# Mutating a nanobody at the strand and helix of a CRM domain

A tyrosine stands out on one β-strand of the target, a CRM domain-containing protein from Desulfurococcaceae, next to a helix rich in glutamate. A 120-residue nanobody was varied against this site. All structures were predicted, and every verdict on binding was computed from their interfaces rather than measured.

Target: MRVDEEVHDKGIRERIKARIAGKTDLQLGKNGLTQGFIDEVKLRLEKHGVVKIRVLKSFRSNYTGDLEELAERIAGLSGGRVYEVRGFTITLVATPRREGEGRPG

Starting nanobody: EVQLVESGGGLVQPGGSLTLSCAASRFTFWDYNMAWYRQAPGKKRELVAGIYIGSSDRYDDSVKGRFTISRDNAKNSVYLQMNSLRAEDTAVYYCARSDKLLTQGDVDVWGQGTLVTVSS

Predicted complex (target, then binder):
């Protein structure tokens, strides 16, 4: 068992727990999935490893799709992956680095 | 190496039930999104149900209300409870792991598959 990998994994999980318990980070409203919104998602994934998005009524009024499909789309555009979709809140997490040699950890 | 092994498939009558199980090798199971896909004869492989790291789930419309996906991180296992089975549910069912999205192109580990046949 490698201590470095355990410490790394624990740190990421603790950040995810803190964000999940807190208020939403971003709101998706009437302006929709603009490049600016996706850039904000990317920034938060890069800096915090997790982002919590509230999907506002003003967006939902024009959106007939499944929120899980929306979550997958945002994750794809931002380079993240879906952690959870609950209510009208989407939580994304960073994709782990996938390099052979030199993997952080 | 990472392996996914499905079990629980078989022959069942319409209206019947089956539980599929997928055992994963010891990796950081709780850090991956997991899914069940199926492939009917002559058809492409398609998503049936997915379960995210946070344990929220999603379903193909054709199985909503009949199928339930679940995960047990202590046992490194994913399950698919299939109720009210219909002939059109006949397929080979595959367990899948993803380190990104639940689309087929992002699946990085597939199981070998388990056959479910719904027939009188």
């Amino acid at each position: 068992m490698r201590v470095d990998e355990e410490v790394h994994d624990k740190g990421i999980r603790e950040r995810i727990k803190a964000r999940i318990a807190g208020k939403t980070d971003l709101q998706l409203g009437k302006n929709g999935l603009t490049q600016g919104f996706i850039d904000e998602v990317k920034l938060r994934l890069e800096k915090h490893g997790v982002v919590k998005i509230r999907v506002l009524k003003s967006f939902r009024s024009n959106y007939t799709g499944d929120l899980e499909e929306l979550a997958e789309r945002i994750a794809g555009l931002s380079g993240g992956r879906v952690y959870e979709v609950r209510g009208f809140t989407i939580t994304l997490v960073a994709t782990p680095r996938r390099e052979g040699e030199g993997r952080p950890g | 190496e990472v392996q996914l092994v499905e079990s629980g498939g078989g022959l069942v009558q319409p209206g019947g039930s089956l539980t599929l199980s997928c055992a994963a090798s010891r990796f950081t199971f709780w850090d991956y999104n997991m899914a069940w896909y199926r492939q009917a004869p002559g058809k492409k492989r398609e998503l049936v149900a997915g379960i995210y790291i946070g344990s929220s789930d999603r379903y193909d419309d054709s199985v909503k209300g009949r199928f339930t996906i679940s995960r047990d991180n202590a046992k490194n296992s994913v399950y698919l409870q299939m109720n009210s089975l219909r002939a059109e549910d006949t397929a080979v069912y595959y367990c899948a792991r993803s380190d990104k999205l639940l689309t087929q192109g992002d699946v990085d580990v597939w199981g070998q598959g388990t056959l479910v046949t719904v027939s009188s």

Numbering is sequential along each chain, and residues belong to the nanobody unless assigned to the target. Each variant was built from and compared with the template, the best design up to that point.

## I53→V/G54→F

In CDR2, I53 rested against target Y83, while G54 made a backbone-to-backbone hydrogen bond with it. Where I53→V/G54→F was made, predicted affinity fell steeply.

No reliable binding pose emerged. A phenyl ring may not fit where two backbones approach so closely, although the shortening of I53 could also have contributed.

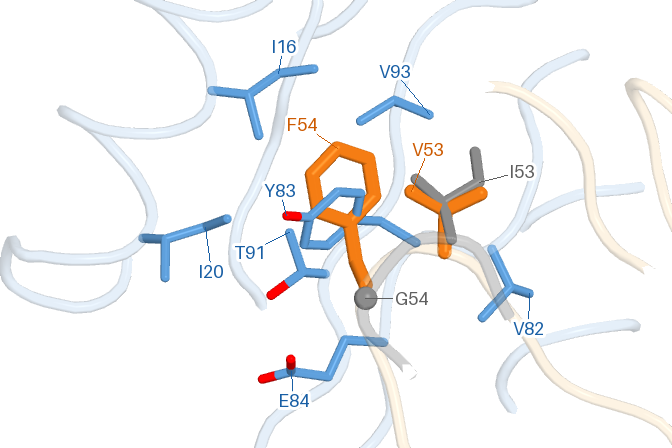
I53→V/G54→F overlaid on the template's pose near target Y83 and E84, with old side chains gray, new ones orange and target residues blue. Only one of the repeated predictions is pictured each time, with dashes for its possible hydrogen bonds; a bond that most other predictions lack is treated as absent in the text.

## L102→N

In CDR3, L102 hydrogen-bonded through its backbone to target E72 on the helix. For the L102→N variant, the computed strength of binding shrank greatly.

The nanobody could not be placed with confidence. Asparagine offers the same backbone groups, so the leucine side chain probably helped hold the loop in shape.

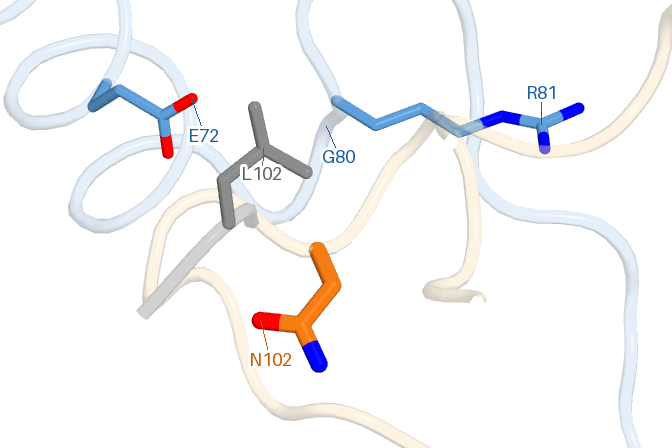
L102→N overlaid on the template's pose near target E72, G80 and R81.

## K100→N

K100 in CDR3 lay against target T95. According to the structural model, K100→N increased binding, and this variant became the template.

N100 settled against target E72. Meanwhile Y32 gained contacts with target R81 and R98, and Y52 with target E68, while L101 left target A75 and G76. The benefit may have come from this wider rearrangement.

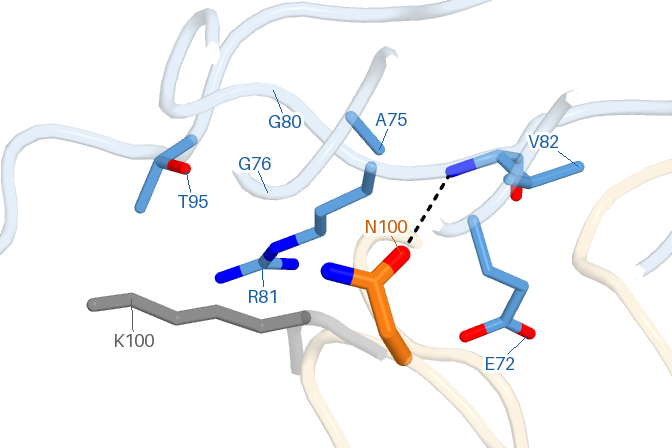
K100→N beside target E72, A75 and T95.

## N33→V

N33 in CDR1 hydrogen-bonded to the backbone of target V82. After N33→V, predicted affinity was roughly level with that of the template, which was retained.

The pose shifted, and V33 only grazed target V82. The hydrogen bond was apparently dispensable when a compact, uncharged side chain of similar size filled the space.

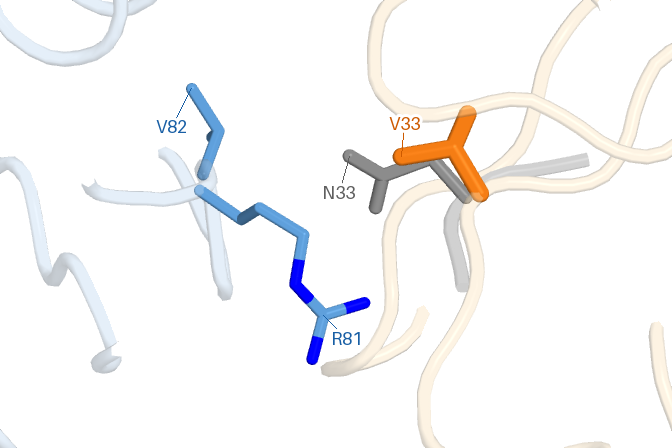
N33→V beside target R81 and V82.

## R26→Y/Y32→L

In CDR1, R26 had no consistent partner, whereas Y32 touched target R81 and R98 and hydrogen-bonded to the latter. The prediction marked R26→Y/Y32→L as probably a much worse binder.

No dependable complex was obtained. Losing the ring and hydroxyl of Y32 is a plausible cause, but neither mutation was tested alone.

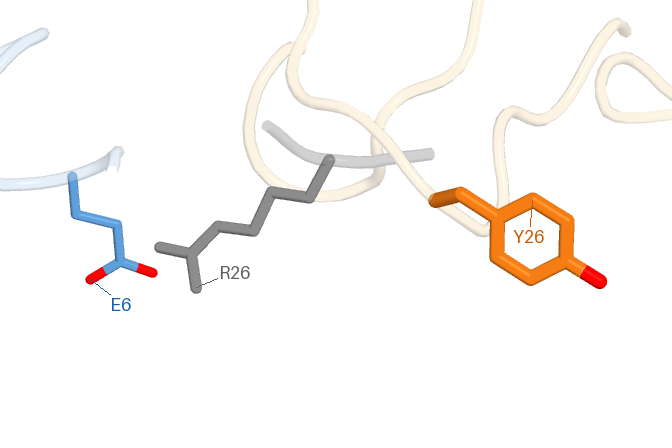
R26→Y overlaid on the template's pose near target E6.

## G54→M/S55→M

G54 paired with the backbone of target Y83, a residue that S55 only brushed. Under G54→M/S55→M, modelled affinity moved sharply downward.

The binding pose became uncertain. Both variants that put bulk at position 54 fared badly, suggesting a need for glycine's small size or flexibility, though each carried a second mutation.

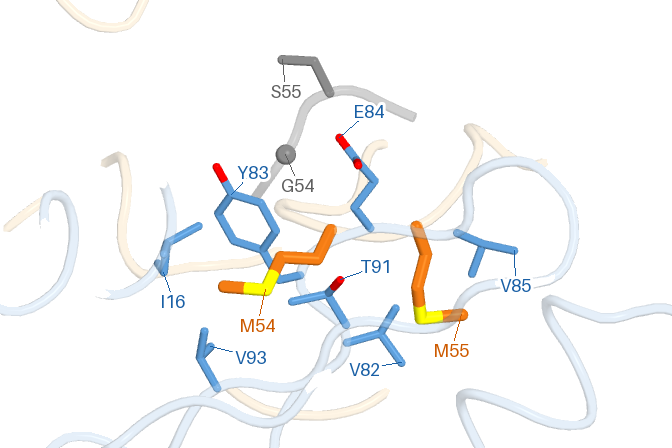
G54→M/S55→M overlaid on the template's pose near target Y83, E84 and V85.

## N33→D

The amide of N33 still bonded to the backbone of target V82. Where N33→D was made, expected affinity dropped far below the template's.

No convincing pose remained. Since valine had been tolerated, a lost hydrogen bond alone seems insufficient as an explanation. More likely, a negative charge was costly so near the target's backbone and its acidic E72.

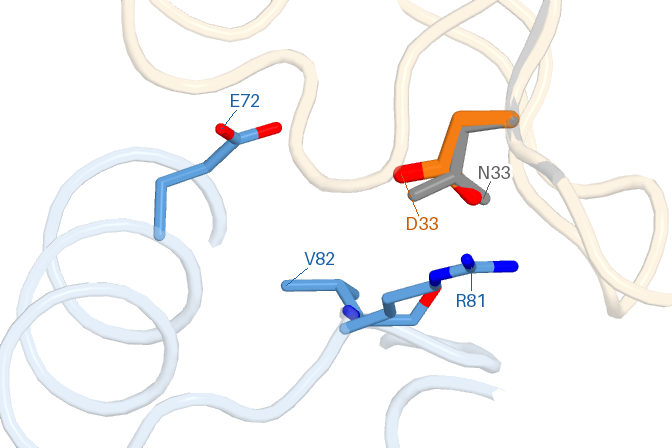
N33→D overlaid on the template's pose near target E72, R81 and V82.

## D99→R/N100→R

In CDR3, D99 formed a salt bridge with target R81, and N100 touched target E72. For the D99→R/N100→R variant, the predicted strength of binding grew, and both mutations were carried forward.

In a shifted pose, R99 only skimmed target R81 and P96. R100, however, hydrogen-bonded to the backbones of target A75 and G80 and lay along target G79, G80, R81 and T95. Arginine can donate hydrogen bonds to several carbonyls at once, which may suit this helix end better than lysine or asparagine does. Y52 also gained contact with target Y83, and the two mutations' contributions were not separated.

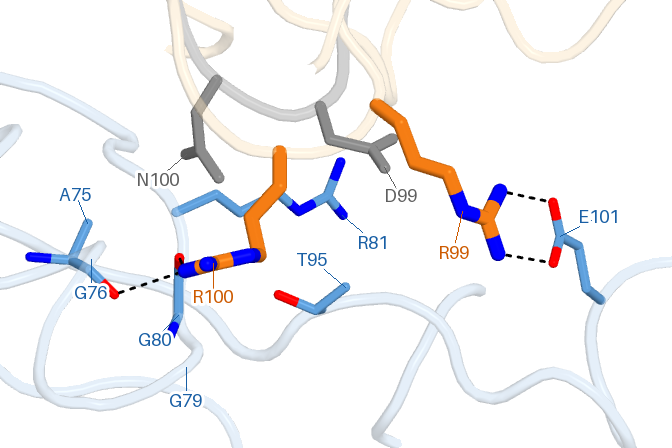
D99→R/N100→R near target A75, G80, R81 and T95, with the earlier nanobody overlaid on the variant's pose.

## N33→Y

N33 had kept its hydrogen bond to target V82 in the new template. According to the model, N33→Y greatly decreased binding.

Y33 bonded to the same backbone and pressed against target R81 and V82. Yet the pose moved, parting Y52 from target Y83, R100 from target G80 and L101 from target A75. The large ring seemingly made its own contacts at its neighbours' expense.

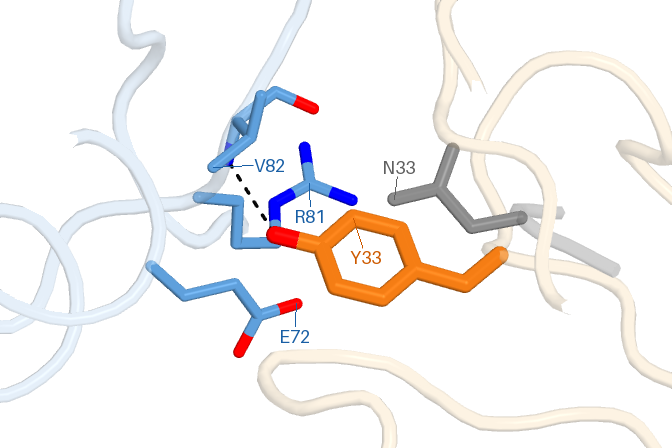
N33→Y beside target E72, R81 and V82.

## W30→H/Y52→L

W30 in CDR1 lightly touched target R13. Y52 in CDR2 hydrogen-bonded to target E72 and nestled against target E72, V82 and Y83. After W30→H/Y52→L, the nanobody showed a large loss in computed affinity.

Its placement was unreliable. Leucine lacks the ring and hydroxyl with which Y52 bridged helix and strand, making it the likelier cause, although H30 cannot be excluded.

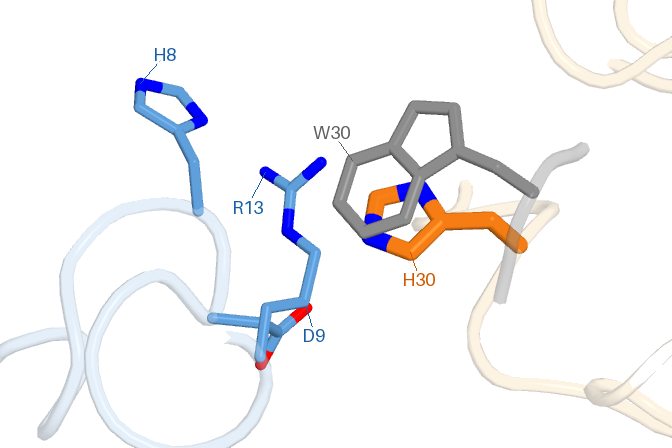
W30→H beside target H8, D9 and R13.

## D31→E

D31 in CDR1 used its backbone to hydrogen-bond with target R81. D31→E was, by prediction, probably a neutral change, and it was not kept.

E31 preserved the bond, though its carboxylate lay near the like charge of target D9. A backbone interaction presumably depended little on side-chain length.

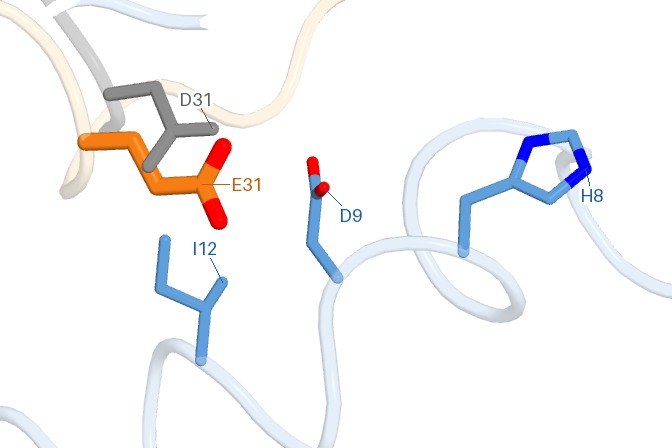
D31→E beside target H8, D9 and I12.

## R99→Y

R99 made only glancing contact with target R81 and P96. Under R99→Y, predicted affinity hardly moved, and the template stood.

Y99 leaned on target T95, while R100 lost contact with target G79. Positive charge at position 99 thus appeared unnecessary.

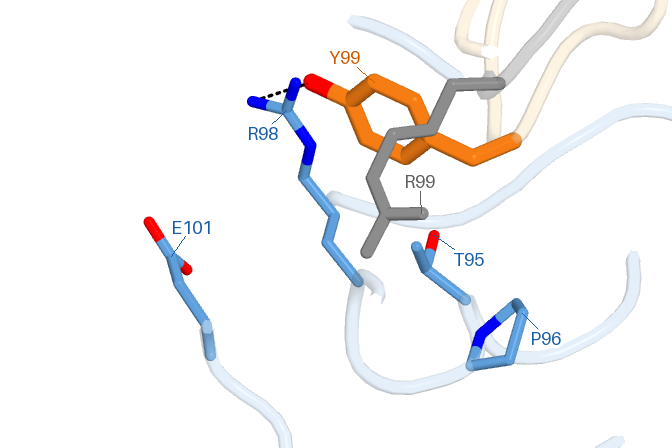
R99→Y beside target T95, P96 and R98.

## I53→L/R58→K

In CDR2, I53 met target Y83 and R58 met target E68. Where I53→L/R58→K was made, modelled affinity fell a long way.

Both replacements kept those partners, but the pose shifted and Y52 lost target Y83. These modest changes do not fully explain so large a decline. Exact side-chain shape may matter at either position.

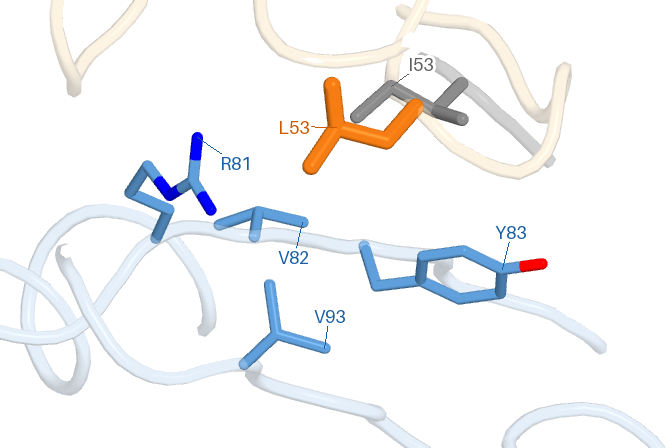
I53→L beside target R81, Y83 and V93.

## N33→S/S56→N

N33 and S56 hydrogen-bonded to the backbones of target V82 and V85, respectively, and S56 also touched target E84. For the N33→S/S56→N variant, the expected strength of binding shrank severely.

No trustworthy pose was found. Shortening one polar side chain while lengthening the other may have spoiled the fit along the strand, though either could have been responsible.

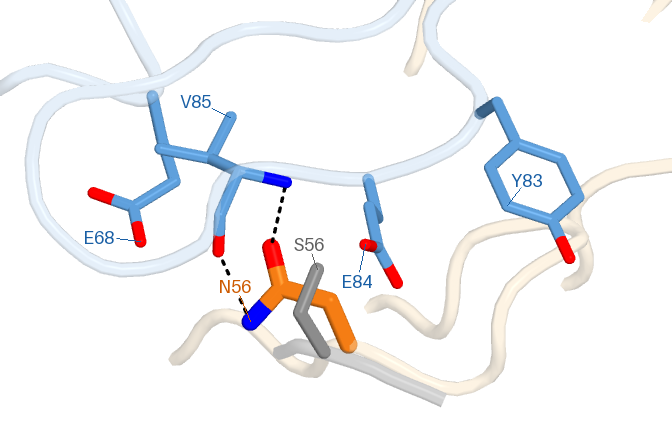
S56→N beside target E68, E84 and V85.

## W30→T/D57→A

W30 had only marginal contact with target R13, as did D57 in CDR2 with target E68. According to the structural model, W30→T/D57→A increased binding, and the variant became the template.

The pose shifted, but T30 and A57 touched the same partners just as lightly, so contacts do not explain the gain. Removing a carboxylate near the acidic helix may have helped, as may shedding a little-used indole ring.

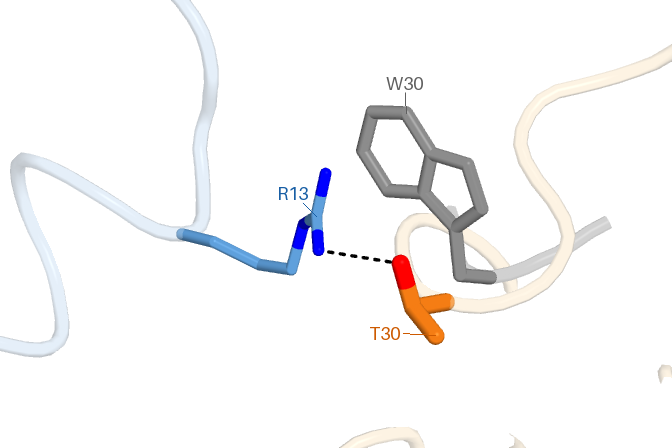
W30→T beside target R13.

## T30→S/R100→N

T30 grazed target R13, while R100 bonded to the backbones of target A75 and G80. After T30→S/R100→N, the nanobody showed a large loss in predicted affinity relative to the template.

In an altered pose, N100 lay against target E72 without either backbone bond. S30 gained a hydrogen bond to target R13, and R58 gained salt bridges to target D66 and E68, while K64 lost its bridge to target D66. The additions apparently could not replace arginine's network, although S30 may share the blame.

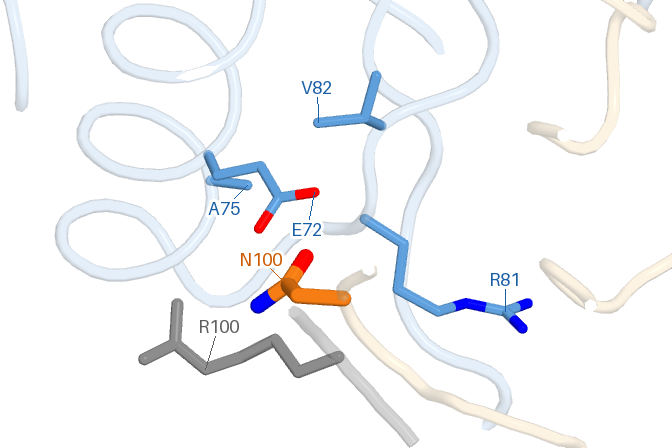
R100→N near target E72, A75 and R81, with the earlier nanobody overlaid on the variant's pose.

## R99→Y/L101→H

R99 brushed target R81 and T95, and L101 covered target A75 and G76. The prediction marked R99→Y/L101→H as probably a far weaker binder.

Y99 contacted target T95 and R98, and H101 contacted target E72 and A75, while R100 lost its bond to target G80. Because R99→Y alone had been neutral in an earlier template, histidine was the likelier cause. Its polar ring may sit poorly on a patch of alanine and glycine.

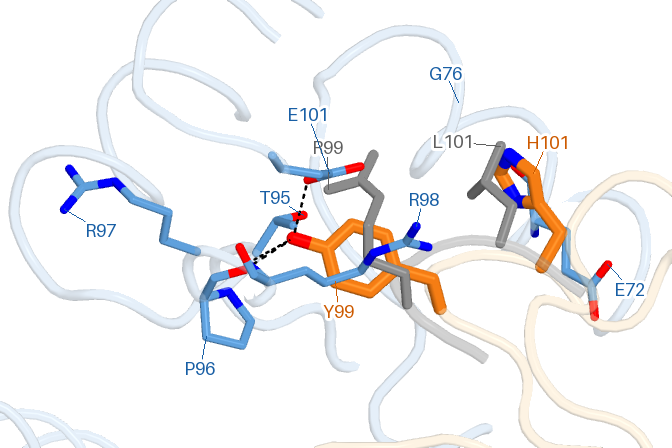
R99→Y/L101→H beside target E72, G76, T95 and R98.

## W30→T/D57→A/D99→R/K100→R in combination

The best design carried these four mutations. Its interface was confidently modelled, and its predicted binding was far better than that of the starting nanobody.

Final nanobody: EVQLVESGGGLVQPGGSLTLSCAASRFTFTDYNMAWYRQAPGKKRELVAGIYIGSSARYDDSVKGRFTISRDNAKNSVYLQMNSLRAEDTAVYYCARSRRLLTQGDVDVWGQGTLVTVSS

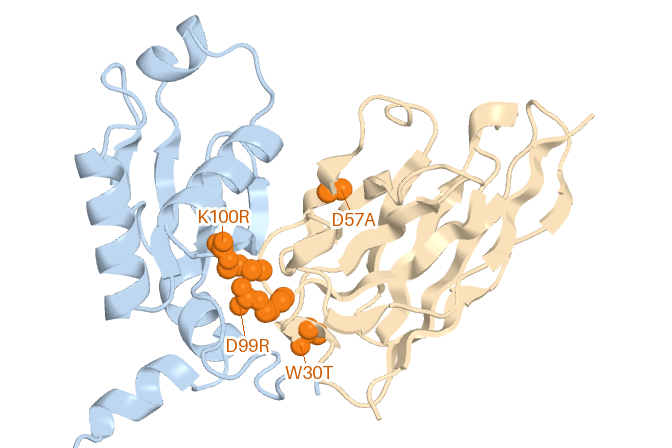
The whole final complex, with the target pale blue, the nanobody pale orange and side chains that differ from the start as orange spheres.

The predictions favor a binder that engages the target's backbone along the strand and at the end of the helix. At the helix, they favor arginine at position 100 to bond with target A75 and G80, leucine at 101 to cover target A75 and G76, and leucine at 102 beside target E72. Along the strand, they favor keeping Y52 between target E72 and Y83, I53 and G54 against target Y83, and S56 bonded to target V85, with R58 reaching target E68. These CDR2 preferences all rest on paired mutations.

Position 33 is best served by a compact, neutral residue such as asparagine or valine. Positions 31 and 99 allow some freedom, and the smaller T30 and A57 are favored as a pair. The predictions argue against negative charge or a large ring at 33, bulk at 54, and polar replacements for the two CDR3 leucines.